User: The target is the copper chaperone PCu(A)C from Sphingomonas.

Target sequence: MIRQLLLPALLVLAACGQQGSPDIELHNAWARPTVGQAPAAVYVTIDNKSGSDDRLTGAFSDHAAMAMVHQNEFIDGVSKMRMAGEINIPAGETIEMTPGGTHVMLEGLRAPLKPGDRFDLVLRFKESGDKTVKVTVMKPEGQ

Starting binder sequence: QPIASLTIYADGKTFDVDIYYSEEVDGYVAYAYFRDDDDDEPYEYLYAALADDSDDDYLAFEVYYREYDDGEYEWGMLEFQLPRSALQQ

Predicted starting complex, target first:
């Protein structure tokens, strides 16, 4: 009558499979240079390597008065930018922000962004909390 | 002083666009404004940084603008391309 003692060991093995999974990783954060008082669009790649869906709920940067996630709708030759609500980040998916799509808008920059500048952006996730990424301002090609 | 100027019709608007070379950002920048200064609409004159240089023949520009709509300012972005030959003087 010894078979009943083996069942608890199987439960311990099942618990080890879910521990310590990374939630959100941020990569490849970039922006273009700005002039005058123009806002900046920041693009970032979001990897949800957790086992659960998450949501992007906000953004912050000490480099701007305001940071907000915007989504574009292309209408009649222009992109209309609307403040996004919460953005779903499905489990196991990669979301790449690109020009013409979702981006982080920075308004009221402390100074215009110059090529080669680097600064911190904080993205706020509902489940994973705040994540910081370094934004690089990309140098334009041309004369 | 602009190195190129063009007119774009989009979103029921007429945009007059001037292109400059900016030493500050080391690249080409575009400024857009509404033609004829229809002052009954509370639009702001906006500036944008350089185009994406992903094509050998063209520069793609993104120009941010604000418009006053229903008691709020809303952002838009005018996108267009110029052939690189249009910027040769």
């Amino acid at each position: 009558m010894i078979r009943q003692l083996l069942l608890p060991a199987l439960l311990v093995l099942a618990a080890c499979g879910q521990q310590g999974s990374p939630d959100i990783e941020l990569h490849n954060a970039w922006a273009r240079p700005t002039v005058g008082q123009a806002p900046a669009a920041v693009y970032v790649t979001i990897d949800n390597k957790s086992g659960s869906d998450d949501r992007l709920t906000g953004a912050f940067s000490d480099h701007a008065a305001m940071a907000m996630v915007h989504q574009n709708e292309f209408i009649d030759g222009v992109s209309k930018m609307r403040m996004a609500g919460e953005i779903n980040i499905p489990a196991g998916e990669t979301i790449e922000m690109t020009p013409g799509g979702t981006h982080v808008m920075l308004e009221g920059l402390r100074a215009p962004l110059k090529p080669g500048d680097r600064f911190d952006l904080v993205l706020r996730f509902k489940e994973s909390g705040d994540k910081t990424v370094k934004v690089t301002v990309m140098k334009p090609e041309g004369q | 002083q602009p190195i190129a100027s063009l007119t774009i019709y989009a979103d029921g608007k007429t945009f007059d666009v001037d292109i400059y070379y900016s030493e500050e950002v080391d690249g080409y920048v575009a400024y857009a404004y509404f033609r004829d200064d229809d002052d009954d609409e509370p639009y702001e004159y906006l500036y944008a940084a350089l185009a994406d240089d992903s094509d050998d023949d063209y520069l793609a520009f993104e120009v941010y603008y604000r418009e006053y709509d229903d008691g709020e300012y809303e952002w838009g972005m005018l996108e267009f391309q110029l052939p690189r030959s249009a910027l040769q003087q």

Advisor: All structures and outcomes here are a model's predictions, plausible but unconfirmed by measurement.

User: What do Gly27Lys and Tyr64Val do to the starting binder?

Advisor: The design is predicted to bind much worse, so the start remains the reference. Binder Gly27 has no stable contact, while Tyr64 rests against target Pro39, Met81 and Met105. Valine may be too short for that hydrophobic patch, but the mutant has no reliable pose, and either mutation could be responsible.

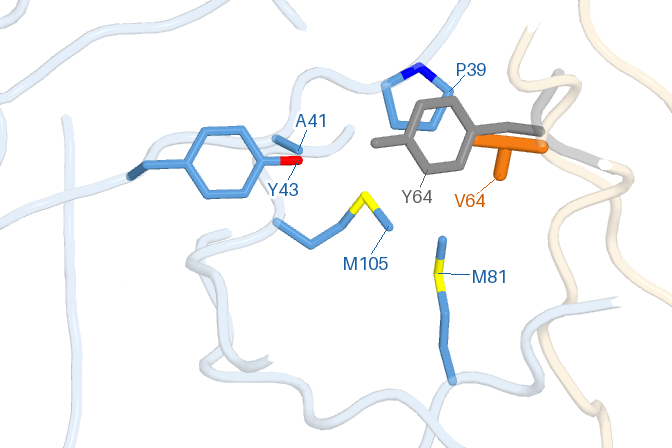
Tyr64Val near target Pro39, Met81 and Met105, with the old side chain gray, the new one orange and target residues blue. In every panel, a dashed line is a polar contact in that particular model; the description keeps to bonds found in a majority of the models.

User: What about Ala10Lys with Ala49Pro?

Advisor: These are predicted to impair binding and are dropped. Binder Ala10 lies against target Gly77, where lysine may not fit, and Ala49 has no lasting contact. The mutant cannot be placed with confidence, so the cause is uncertain.

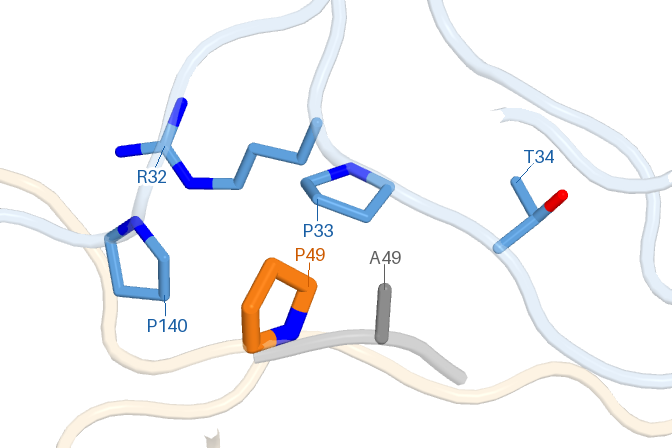
Ala49Pro near target Arg32, Pro33, Thr34 and Pro140.

User: And Ala48Pro with Asp69Glu?

Advisor: The modelled interaction gets much stronger, and this design becomes the reference. Binder Ala48 only grazes target Val35, whereas proline packs against it and may also stiffen the loop. Binder Tyr65 gains contact with target Val78. Position 69 stays clear of the target, making proline the likelier contributor, though it is not tested alone.

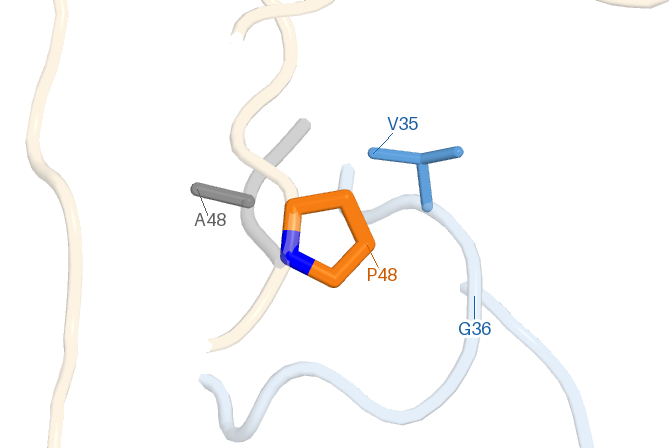
Ala48Pro beside target Val35 and Gly36, with the old binder laid onto the new pose.

User: How do Val29Ser and Asp53Ser fare?

Advisor: They are predicted to be deleterious, so the reference stands. Binder Val29 touches target Val35, a hydrophobic contact that the small, polar serine loses. Position 53 just brushes target Pro140 either way. The lost packing may matter, but so may the lost charge.

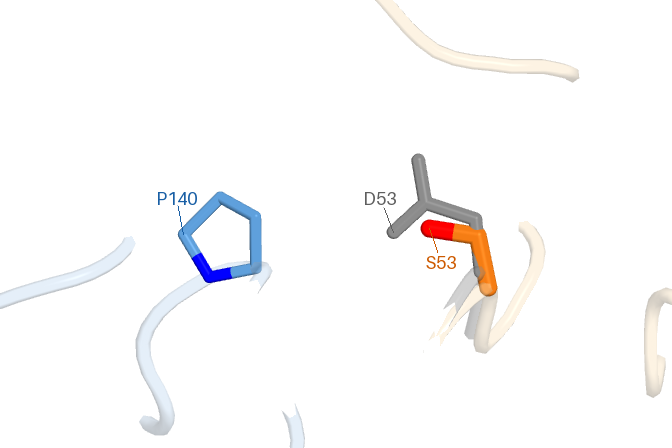
Asp53Ser next to target Pro140.

User: What happens with Asp52Thr, Asp55Thr and Glu79Pro?

Advisor: Together they are predicted to stabilize the complex, giving a new reference. Binder position 52 trades a salt bridge with target Arg32 for packing against it. Binder Pro79 meets target Phe74, which glutamate does not, and position 55 stays unengaged. Binder Asp11 and Gly12 also gain backbone hydrogen bonds to target Asp76. Proline suits an aromatic neighbor, but the three mutations cannot be separated.

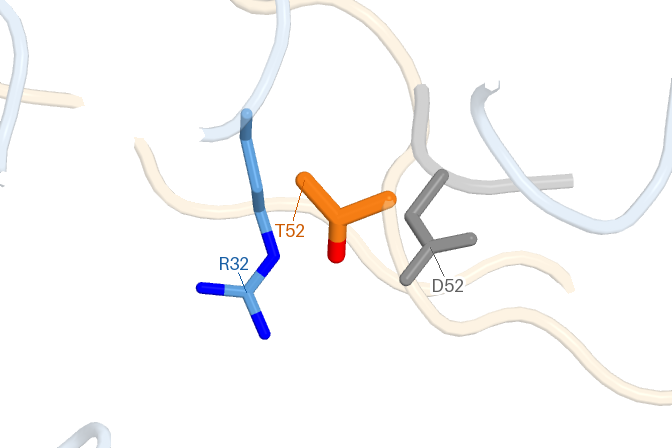
Asp52Thr beside target Arg32.

User: What about Tyr47Met, Leu78Ile and Arg84Glu?

Advisor: This design is predicted to bind far worse and is set aside. Binder Met47 keeps tyrosine's contacts with target Gln37, Ala38 and Pro39. However, binder Ile78 only skims target Val78, where leucine sits snugly, and Glu84 loses arginine's hydrogen bond to the backbone of target Gly142. The recently gained bonds to target Asp76 also disappear, so the damage may be spread across several sites.

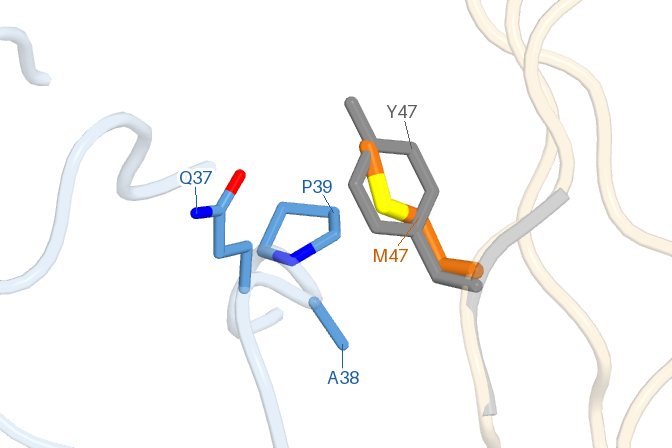
Tyr47Met against target Gln37, Ala38 and Pro39.

User: And Ala51Asp, Pro79Gly and Arg84Lys?

Advisor: They are predicted to destabilize the complex greatly and are not kept. All three binder positions lose contact: 51 its faint touch on target Pro140, 79 its packing on target Phe74, and 84 its bond to target Gly142. The extra bonds to target Asp76 vanish again. Glycine has no ring to offer phenylalanine and may loosen the binder's strand.

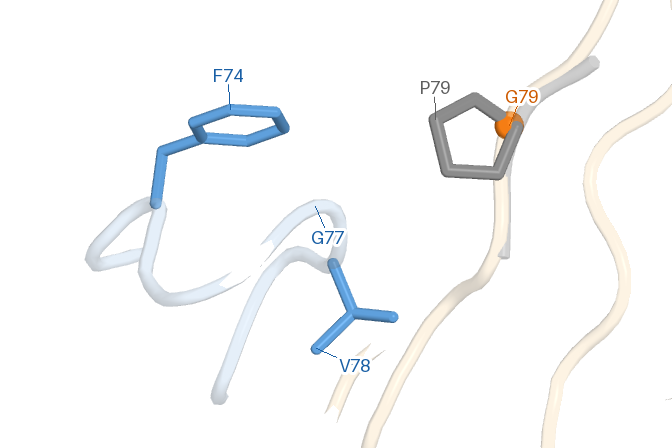
Pro79Gly near target Phe74, Gly77 and Val78.

User: What do Asp11Asn and Pro48Lys do?

Advisor: The modelled interaction gets much weaker, leaving the reference unchanged. Binder Asn11 keeps its backbone pairing with target Asp76 and sheds the like charge, but forfeits the salt bridge to target Lys80. Binder Lys48 makes only glancing contact with target Val35, where proline packs. Both losses plausibly contribute.

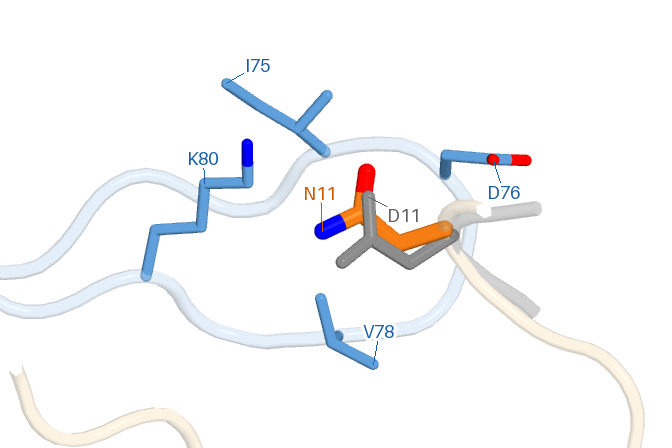
Asp11Asn among target Ile75, Asp76, Val78 and Lys80.

User: How about Asp53Glu with Gly76Ala?

Advisor: The pair is predicted to improve binding and joins the reference. The contacts do not explain why: binder Asp53 forms a salt bridge with target Arg32 in the outgoing reference, while Glu53 instead sits near the like-charged target Glu141. Binder Ala76 only grazes target Ser79 and Lys80, though replacing glycine may steady its strand.

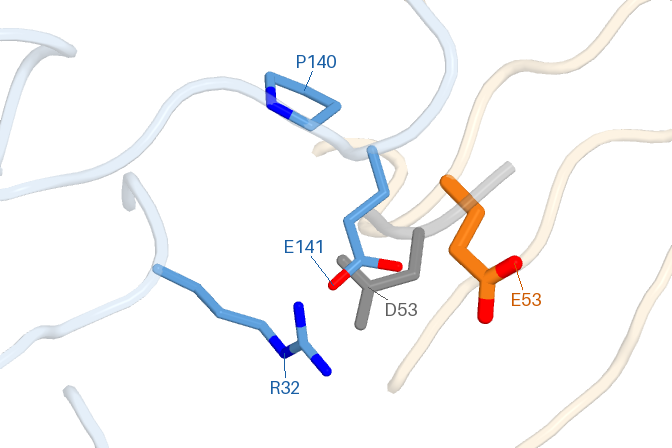
Asp53Glu near target Arg32, Pro140 and Glu141.

User: What about Glu53Tyr and Tyr65His?

Advisor: They are predicted to impair binding, so neither is carried forward. Binder Tyr53 replaces the charge repulsion with packing on target Glu141, which looks helpful. However, the smaller binder His65 hardly reaches target Val78, and binder Leu78 loses its contact there too. Poorer cover of that valine is one possible cause.

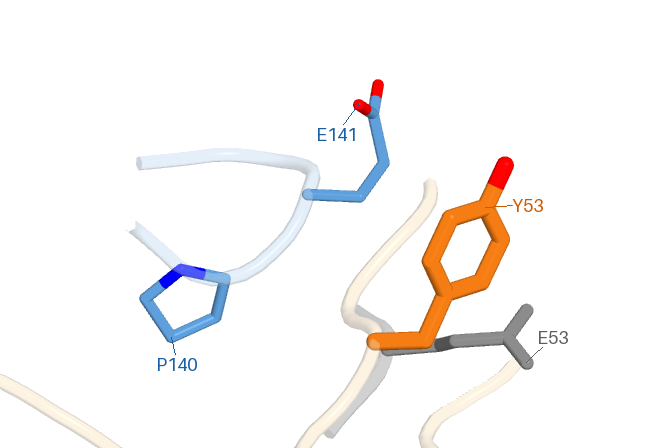
Glu53Tyr beside target Pro140 and Glu141.

User: And Leu50Ile with Met77Ala?

Advisor: These are predicted to be neutral, and the reference stays. Binder Ile50 keeps target Pro33 but loses Val35. Binder Ala77 stops packing on target Ser79 yet retains their backbone hydrogen bond, which may be what counts here. Binder Tyr65 and Leu78 also slip off target Val78, so losing those contacts is not always costly.

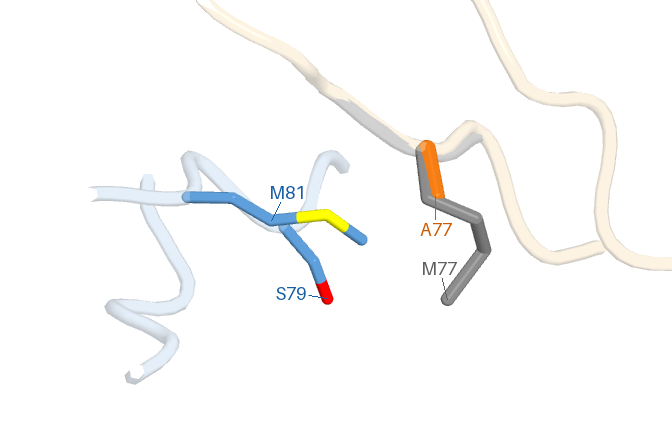
Met77Ala near target Ser79 and Met81.

User: What comes of Asp11Glu and Glu53Phe?

Advisor: The design is predicted to bind worse and is dropped. Binder Glu11 preserves the salt bridge with target Lys80, and Phe53 rests on target Glu141. The losses lie elsewhere: binder Thr52's backbone bond to target Glu141, Tyr65's contact with target Val78, and Trp75's with target His70. Both designs with an aromatic at 53 fare worse, though each carries another mutation.

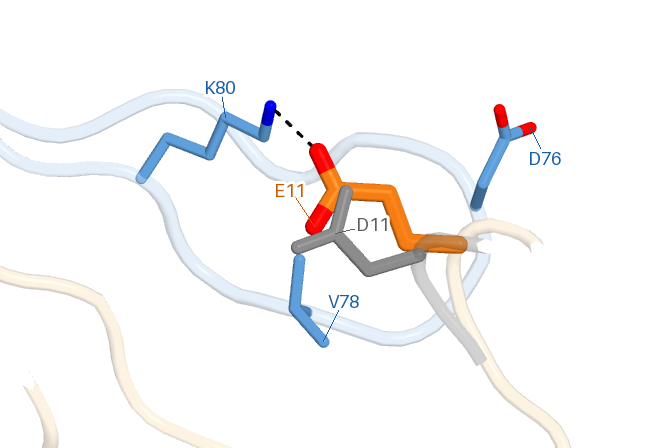
Asp11Glu near target Asp76, Val78 and Lys80.

User: How do Ile3Leu, Leu50Pro and Ser54Asp fare?

Advisor: The modelled interaction is essentially unchanged, so the reference is retained. Binder position 3 stays off the interface, and Pro50 adds target Thr34 to leucine's contacts with Pro33 and Val35. Binder Asp54, like serine, touches target Gln143 and bonds to target Glu141 through the backbone, which may explain the tolerance.

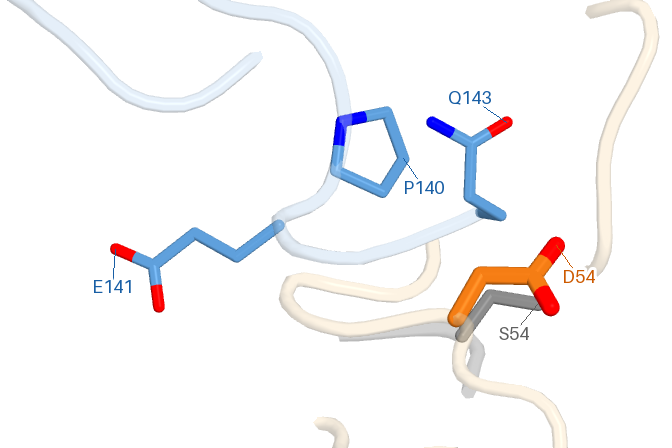
Ser54Asp beside target Pro140, Glu141 and Gln143.

User: What about Pro48Phe with Leu78Gln?

Advisor: They are predicted to be strongly deleterious and are discarded. Binder Phe48 reaches target Gln37 and Ala38 as well as Val35, while polar Gln78 scarcely meets target Val78. The pose shifts, gaining a salt bridge from binder Glu24 to target Lys114 but breaking binder Ala10's contact with target Gly77 and Asp11's backbone bond to target Asp76. The bulky ring may be displacing the binder.

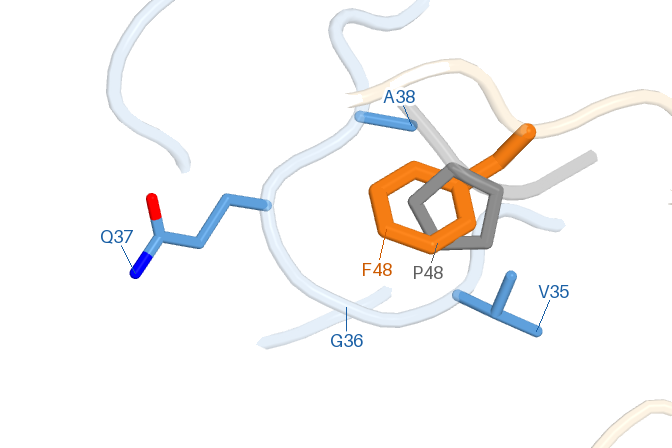
Pro48Phe near target Val35, Gly36, Gln37 and Ala38.

User: And Pro2Ile, Leu50Pro and Arg84Lys?

Advisor: Binding is predicted to stay about the same, and so does the reference. Binder Pro50 again lies along target Pro33, Thr34 and Val35, while binder Val25 loses Val35. Binder positions 2 and 84 have no stable contact before or after, so Arg84's earlier hydrogen bond appears dispensable in this reference.

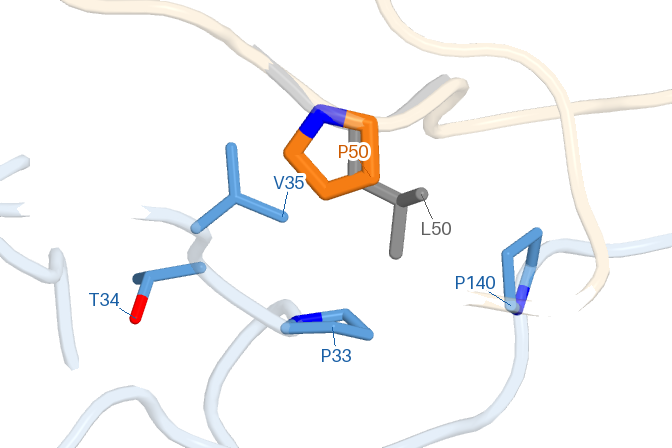
Leu50Pro near target Pro33, Thr34, Val35 and Pro140.

User: What do Tyr47Met and Leu78His do?

Advisor: They are predicted to impair binding severely and are not adopted. Binder Met47 again keeps tyrosine's partners. Binder His78 still touches target Val78 and adds a hydrogen bond to the backbone of target Gly77, yet binder Ala10 and Asp11 lose their hold on target Gly77 and Asp76. Histidine may unsettle that turn, although methionine could also be a poor substitute for tyrosine.

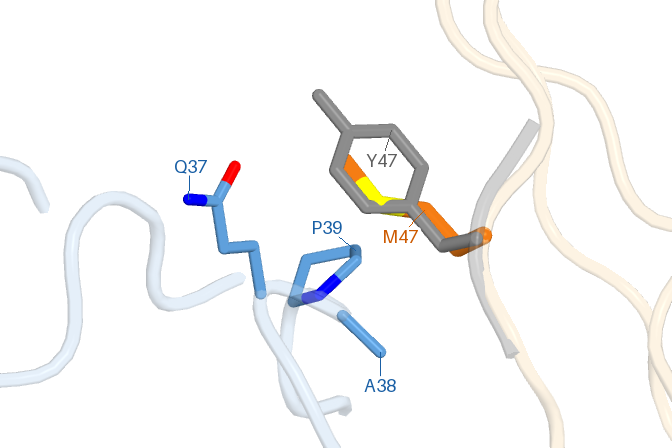
Tyr47Met alongside target Gln37, Ala38 and Pro39.

User: How about Val25Ile and Thr55Ser?

Advisor: These conservative mutations are predicted to be neutral, and the reference holds. Binder Ile25 still contacts target Val35, and position 55 still only brushes target Glu141 and Gly142. Binder Val29 and Leu50 lose touch with target Val35, suggesting that its several partners can cover for one another.

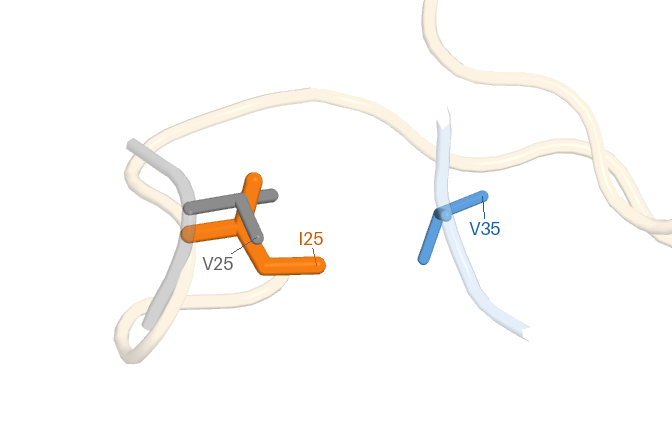
Val25Ile against target Val35.

User: What happens with Ala10Asp, Ala51Leu and Thr55Val?

Advisor: The modelled interaction gets far weaker, so these are dropped. Binder Asp10 loses alanine's close fit on target Gly77 and brings a negative charge near target Asp76, a likely liability. Binder Leu51 gains packing on target Pro140 and Gln143, while Val55 loses its faint contacts. Binder Thr52, Leu78 and Pro79 also detach from target Glu141, Val78 and Phe74, respectively.

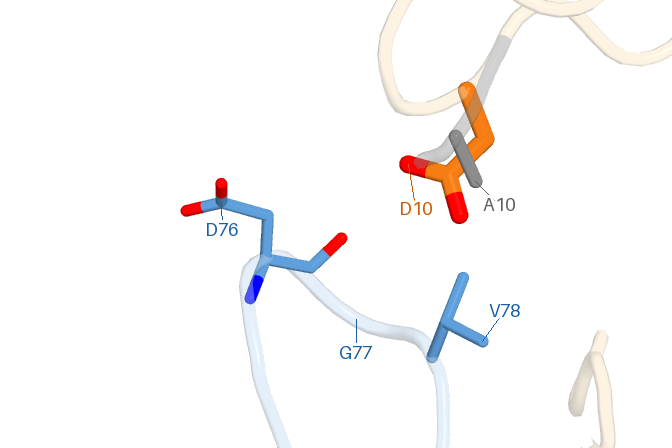
Ala10Asp near target Asp76, Gly77 and Val78.

User: Which design is best overall, and what does this target want?

Advisor: The best carries Ala48Pro, Asp52Thr, Asp53Glu, Asp55Thr, Asp69Glu, Gly76Ala and Glu79Pro. It is predicted to bind far better than the start, with a confidently modelled interface.

Final binder sequence: QPIASLTIYADGKTFDVDIYYSEEVDGYVAYAYFRDDDDDEPYEYLYPALATESTDDYLAFEVYYREYEDGEYEWAMLPFQLPRSALQQ

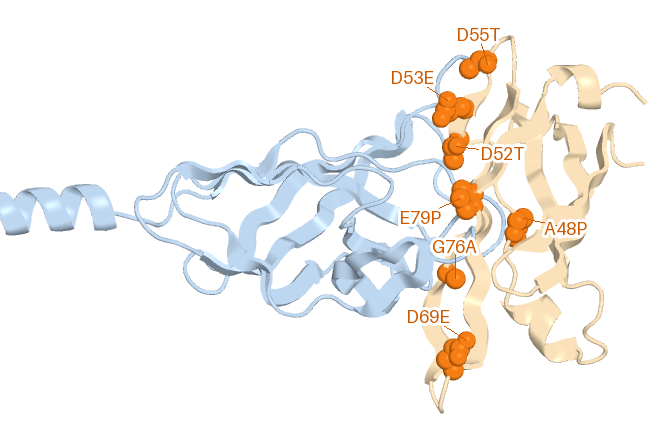
The whole final complex, with the target pale blue, the binder pale orange and side chains that differ from the start as orange spheres.

The predictions favor an aromatic core, with binder Tyr64 and Trp75 over target Pro39 and Met81. Backbone hydrogen bonds join binder Trp75 and Met77 to target Met81 and Ser79, and binder Thr52 and Ser54 to target Glu141.

Around target Phe74 to Lys80, they favor a small alanine at binder position 10, aspartate at 11, tyrosine at 65, leucine at 78 and proline at 79. Around target Val35, they favor compact nonpolar residues, especially binder Pro48, with Tyr47 alongside. Salt bridges from binder Glu62 to target Arg32, and from binder Asp11 and Glu67 to target Lys80, complete the interface. Binder positions 25, 50, 54 and 77 tolerate the substitutions tried.

The predictions disfavor charge at binder position 10, large residues at 48, aromatics at 53, and replacing Tyr47, Tyr64 or Leu78. Since every mutation comes with others, these preferences are inferences, and a new contact often fails to pay when established ones are lost.